The target is the bacterial plasmid maintenance system antidote protein VapI, which contains an XRE-type HTH domain.

Target sequence: MITKRRPRHPGALIKRQYLEPLGMTITELGDVLGVSRKTVSELVNEQAGVSPLMAIRLAKAFQTSPELWLNLQQKYDLWNAVQESESLNDISPVNLQTC

Starting minibinder sequence: SLRERKILKGNIAPHVELYADDADKLEAHLEKHRSNFEKYPELQGLLEKGQALVAENRAAEAAASGLNQ

In silico complex, binder last:
Amino acid sequence: MITKRRPRHPGALIKRQYLEPLGMTITELGDVLGVSRKTVSELVNEQAGVSPLMAIRLAKAFQTSPELWLNLQQKYDLWNAVQESESLNDISPVNLQTC
Amino acid sequence: SLRERKILKGNIAPHVELYADDADKLEAHLEKHRSNFEKYPELQGLLEKGQALVAENRAAEAAASGLNQ
């Protein structure tokens, strides 16, 4: 899905919507998720994305679906890829009559 | 409780971000949570943000249709 607005990184949403309101530290979230503090830090500082396994961990911790986190990550990645896609303008549709 | 309300806000806000450019889905998501917006004053800013995004998207869609060549 190509969006008109620059989407926020899922890590920024975790920081602003969960850690800050709950007063939860990066270390505490790492303990909840069963991952290192470094792993959480990289996510909330937008240095790493949400993997499928991380989406499951977040969904369990915050009582969401895993798909919420995966779709947020996909939206972010797709938007960035579109911004960098000028080199891909040469791709033509496949001719489907050859089957 | 206050913690439960903070988690509820935290769950609604990511969906507003996810659907920010899809007026139909965003409006449906806001309607799904209407009772929560009515019960919890701290969610009003989020409701207003979501409604503003719906209005902006629908205005842009109307303008695009009016300029359709």

All structures and binding outcomes here are computer predictions from a model of the interface, not measurements.

Trial 1 makes the replacements E17H/L18E in the binder's first helix and is predicted to diminish binding greatly. In the starting design, Glu17 hydrogen-bonds to the backbone of target Arg8, while Leu18 rests against target Asn71 and Leu72. The variant cannot be placed reliably, so its contacts are unknown. A charge may be costly where leucine meets leucine, though either replacement could be responsible. The starting sequence remains the working design.

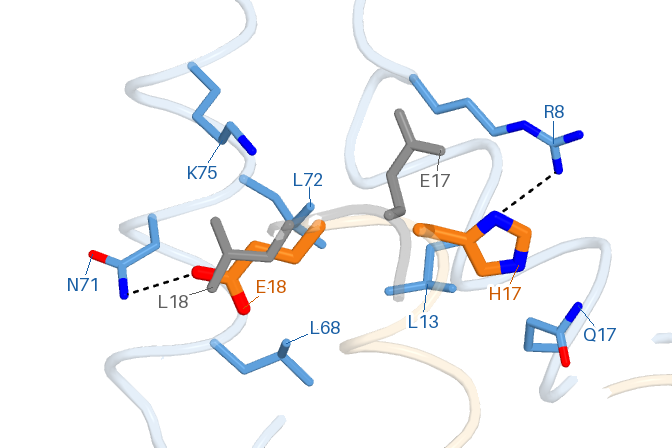
E17H/L18E with target Arg8, Leu72 and Lys75, showing old side chains in gray, new ones in orange and target residues in blue. Throughout, dashed lines are the polar contacts of just the one model drawn; the description keeps to bonds found in a majority of the models.

Trial 2, H15F/A60K, is predicted to diminish binding. Binder His15 lies against target Leu68, whereas Ala60, in the third helix, has no lasting contact. Phenylalanine might seem a natural partner for leucine, but no dependable complex emerges to show why the pair fares poorly. Neither replacement is kept.

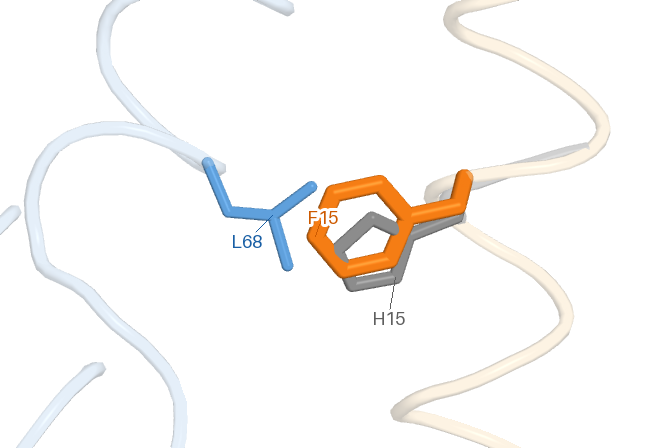
H15F beside target Leu68.

In trial 3, H15V/D21T leaves predicted binding about the same. Val15 only grazes target Leu68, and Thr21, in the loop after the first helix, leans on target Thr3 as aspartate did. Binder Glu17 also gains a salt bridge to target Arg5. Small losses and gains may cancel, and the working design stays as it is.

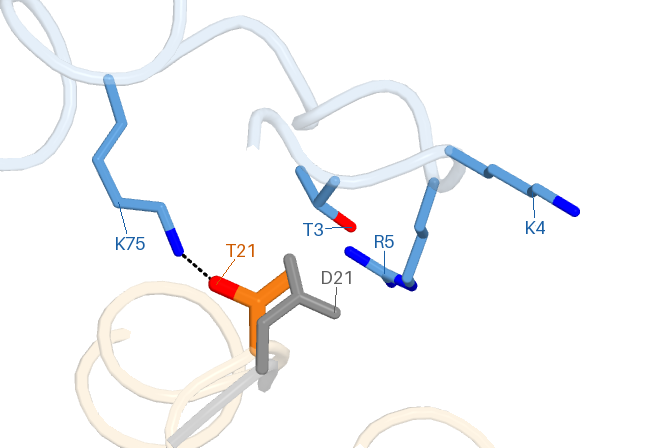
D21T with target Thr3, Lys4, Arg5 and Lys75.

Trial 4 brings A13L/E56F, which is predicted to diminish binding sharply. Binder Ala13, in the first helix, sits against target Gln17, while Glu56, in the third, has no steady partner. The variant's placement is uncertain. Leucine may crowd a space that suits a methyl group, but its effect cannot be separated from that of Phe56.

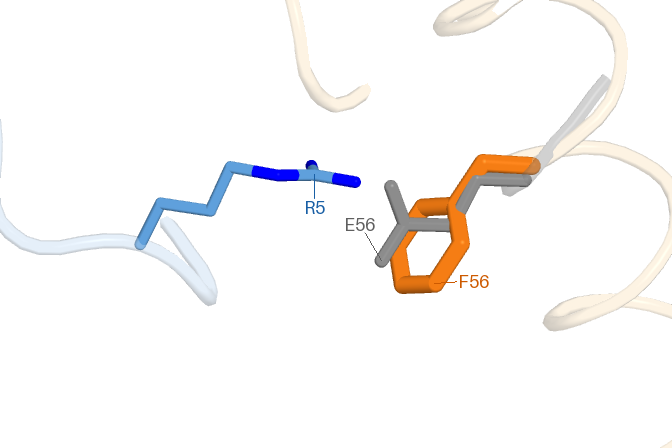
E56F near target Arg5, with the variant overlaid on the earlier design's pose.

With N11Y/A13Q, trial 5 is predicted to diminish binding severely. Binder Asn11 hydrogen-bonds to target Tyr18 and to the backbone of target Phe62, and the variant finds no convincing fit. A bulky tyrosine probably cannot reproduce the short amide's geometry, and glutamine also enlarges the side chain facing target Gln17. Both replacements are dropped.

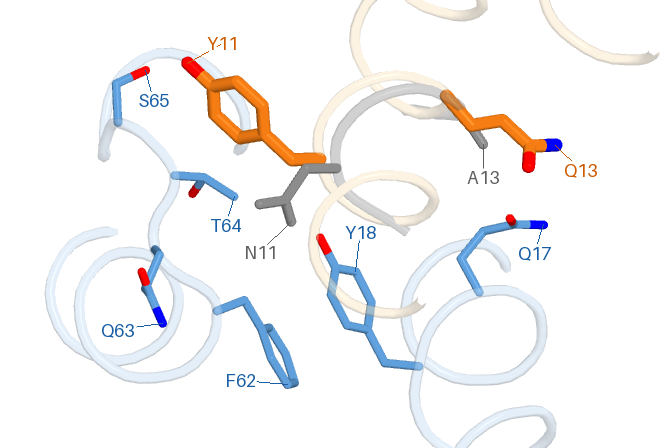
N11Y/A13Q with target Gln17, Tyr18, Phe62 and Thr64.

Trial 6 tests D21P/E56D, a pair predicted to diminish binding greatly. Binder Asp21 touches target Thr3 and Glu56 has no stable contact, but what their successors touch cannot be established. Proline removes a charge and restricts the backbone, so it may reshape a loop that tolerates threonine. The shorter acid at position 56 could also contribute.

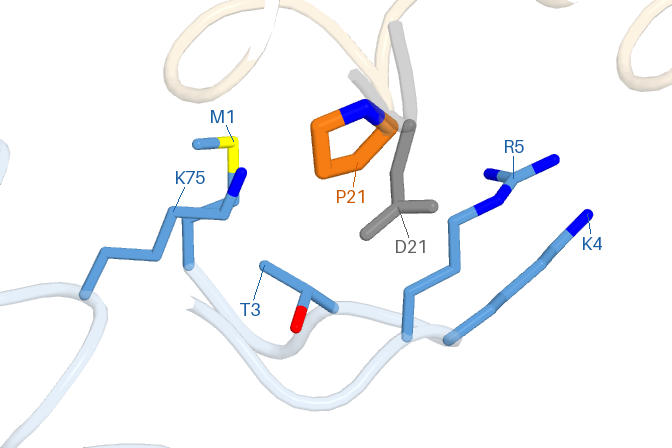
D21P overlaid on the earlier design's pose, near target Thr3, Lys4, Arg5 and Lys75.

L18Y/D21L, in trial 7, is predicted to diminish binding by a wide margin. Binder Leu18 meets target Asn71 and Leu72, and its backbone hydrogen-bonds to target Lys75. The variant has no trustworthy bound arrangement. Tyrosine may be too large for this spot, or leucine may suit the polar surroundings of target Thr3 less well than Asp21 does.

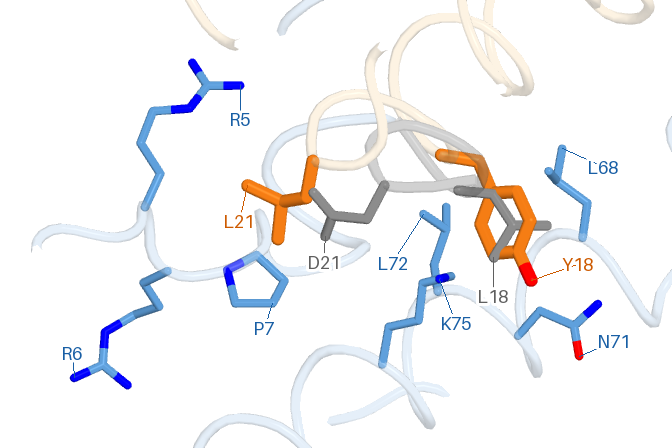
L18Y/D21L with target Arg5, Asn71, Leu72 and Lys75.

Trial 8 introduces E4M/E17D and is predicted to boost binding. Glu4, early in the first helix, has no steady contact, but Met4 reaches target Pro21, a plausible nonpolar match. Asp17 gives up glutamate's contacts with target Arg8 and Leu72, keeps those with Leu13 and Lys75, and adds a hydrogen bond to target Gln17.

Elsewhere, binder Leu8 meets target Leu22, and binder Asn11 gains contacts with target Gln63 and Thr64. Binder Arg3 and Lys6 loosen from target Leu22 and Pro21, respectively. The helix seems to settle differently, and neither replacement can be credited alone. Both enter the working design.

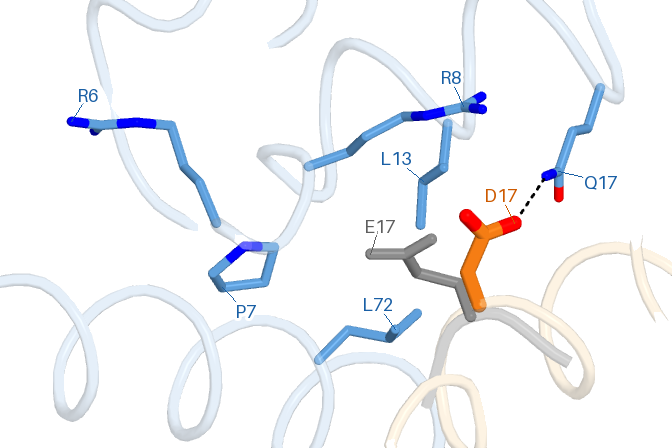
E17D with target Arg8, Leu13, Gln17 and Leu72.

In trial 9, N36V/K49E is predicted to diminish binding greatly. Position 36, in the second helix, has no steady target contact with either side chain. Lys49, in the third, puts a positive charge near target Arg8, and Glu49 turns this into a salt bridge. That looks favorable, so the contacts do not explain the result. The pair is discarded.

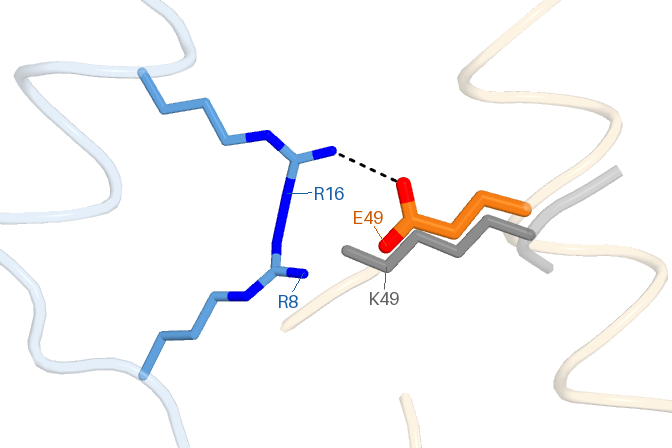
K49E with target Arg8 and Arg16.

Trial 10 combines A13E/K49H and is predicted to diminish binding. Glu13 trades alanine's contact with target Gln17 for a salt bridge to target Arg8, while His49 has no lasting partner. Binder Pro14 gains contact with target Gln17 but leaves Tyr18, and binder Asp17 loses its hydrogen bond to Gln17. These disturbances may outweigh the new charge pair.

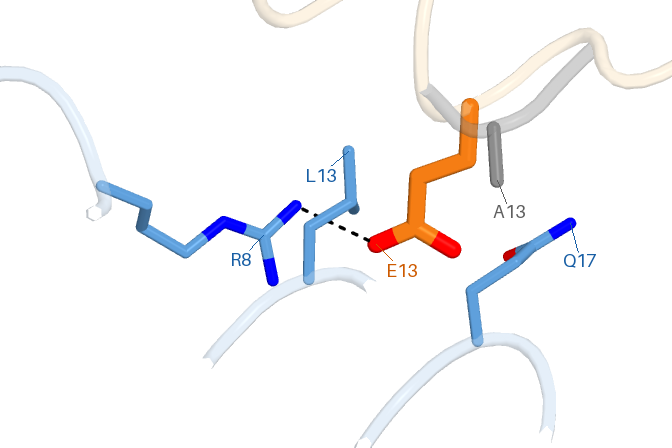
A13E with target Arg8, Leu13 and Gln17.

The replacements of trial 11, L18M/K49G, are predicted to diminish binding steeply. Binder Leu18 now nestles against target Leu68, Asn71 and Leu72, and Lys49 remains near target Arg8. No reliable complex forms for the variant. Flexible methionine may fill the patch less snugly, and glycine may destabilize the third helix even as it removes a repulsion.

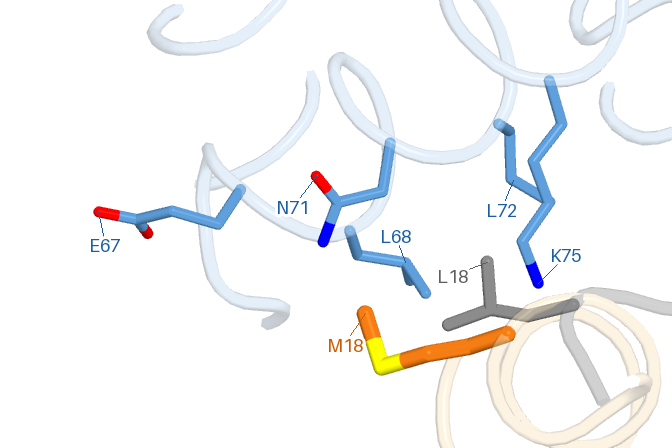
L18M with target Leu68, Asn71, Leu72 and Lys75.

Trial 12, M4V/D21Q, is predicted to diminish binding greatly. In the working design, Met4 touches target Pro21, and Asp21 forms salt bridges with target Arg5 and Lys75. The new contacts are unresolved, but neutral glutamine cannot preserve those bridges, and valine may be too short to reach the proline.

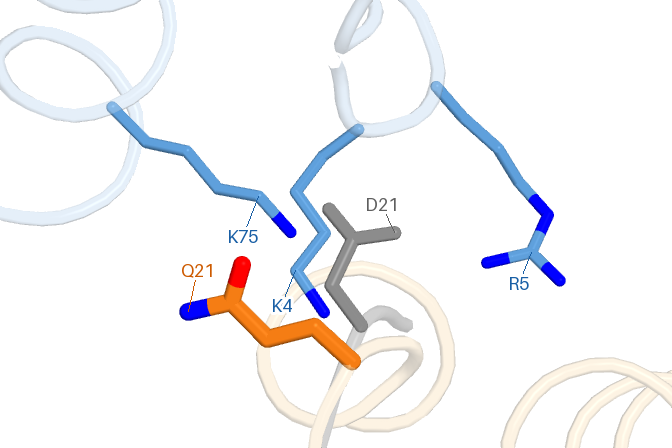
D21Q overlaid on the earlier design's pose, with target Lys4, Arg5 and Lys75.

For trial 13, the prediction is that L18K/L53K diminishes binding severely. Binder Leu18 covers the patch around target Leu72, and Leu53, in the third helix, lies along target Arg5. The variant adopts no clear position. Plausibly, one lysine brings charge onto a largely nonpolar surface while the other is repelled by the arginine.

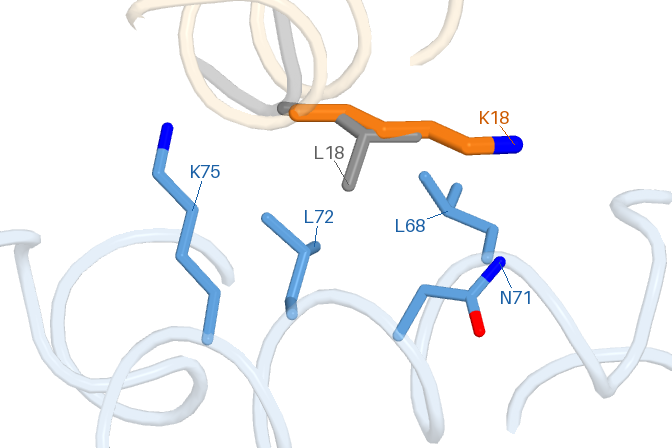
L18K overlaid on the earlier design's pose, with target Leu68, Asn71, Leu72 and Lys75.

Trial 14 makes A13S/D17N, predicted to diminish binding sharply. Binder Ala13 and Asp17 both engage target Gln17, through packing and a hydrogen bond respectively. Although sizes change little, the variant cannot be positioned with confidence. Serine's lower preference for helices, or the loss of negative charge near target Arg8, could be the cause.

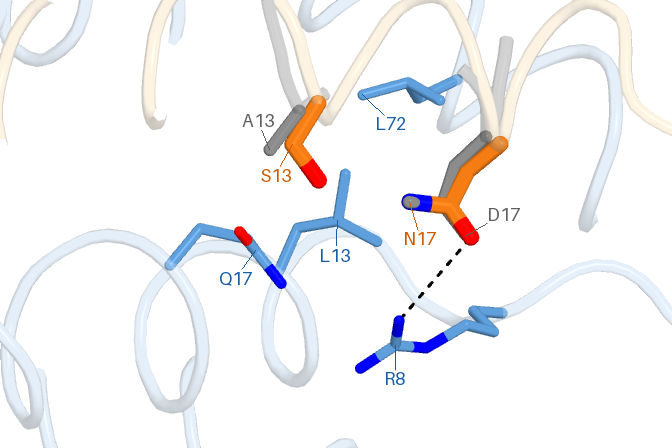
A13S/D17N with target Arg8, Leu13, Gln17 and Leu72.

In trial 15, P14S/H29F is predicted to boost binding greatly. Binder Pro14 rests on target Tyr18 and Leu68, whereas Ser14 hydrogen-bonds to the tyrosine and still touches the leucine. Position 29, in the second helix, has no steady target contact before or after. Binder Lys6 engages target Pro21 and Leu22 as Met4 and Leu8 release them, and binder Asn11 loses its bond to the target Gln63 backbone.

Serine may help through its hydroxyl and by restoring a backbone hydrogen-bond donor within the helix, but Phe29 could also act through the binder's fold. The working design takes both.

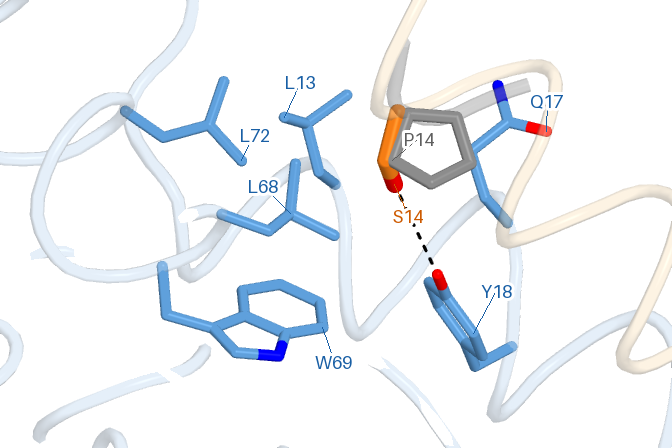
P14S with target Gln17, Tyr18, Leu68 and Trp69.

Trial 16 tries R3V/L18F, which is predicted to diminish binding greatly. Binder position 3 only brushes target Leu22 with either side chain. Phe18 retains leucine's contacts and adds packing against target Leu68 and Lys75, so lost contacts do not account for the outcome. The ring may fit with strain, or valine may weaken the helix. Neither is kept.

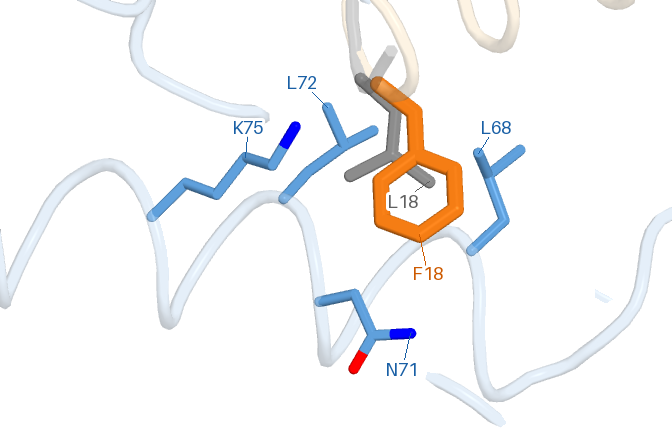
L18F with target Leu68, Asn71, Leu72 and Lys75.

The best design overall is that of trial 15, carrying E4M/P14S/E17D/H29F, and it is predicted to bind far better than the start.

Final sequence: SLRMRKILKGNIASHVDLYADDADKLEAFLEKHRSNFEKYPELQGLLEKGQALVAENRAAEAAASGLNQ

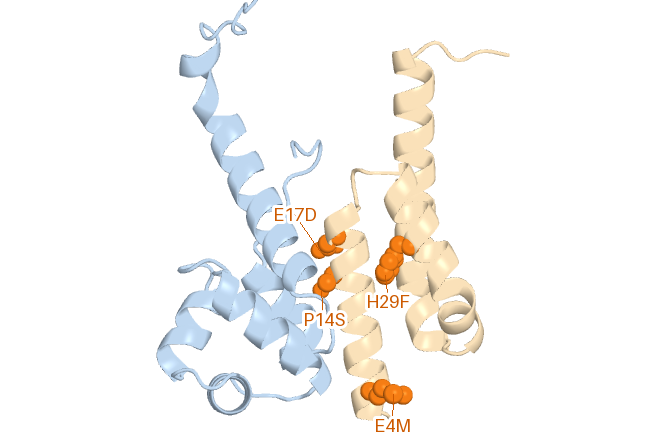
The whole final complex, with the target in pale blue, the binder in pale orange and side chains that differ from the start as orange spheres.

Against this target, the predictions favor an interface carried by the binder's first helix and the following loop. Lys6 and Ile7 supply aliphatic surface for target Pro21, Leu22 and Phe62. In the middle, compact residues are favored: the Gly10 backbone, Asn11 and Ser14 all hydrogen-bond to target Tyr18, while Ala13 fits against target Gln17 and His15 against target Leu68.

Further along, the favored pattern is an acid at binder position 17, leucine at 18 and aspartate at 21. In the final complex, Asp17 pairs with target Arg8, Leu18 covers target Asn71 and Leu72, and Asp21 bridges target Arg5 and Lys75. From the third helix, Leu53, Glu56 and Asn57 offer target Arg5 nonpolar packing, a salt bridge and a hydrogen bond. Valine at 15 with threonine at 21 is tolerated in the starting design.

Because every replacement is tested with a partner, warnings about single positions are inferences. The predictions disfavor variants that replace Leu18 or Ala13, put an aromatic ring at 11, remove the acid at 17, or place proline, leucine or glutamine at 21. They also caution against judging by contacts alone: every variant that removes binder Lys49 from beside target Arg8 is predicted to bind less well, even when a salt bridge takes its place.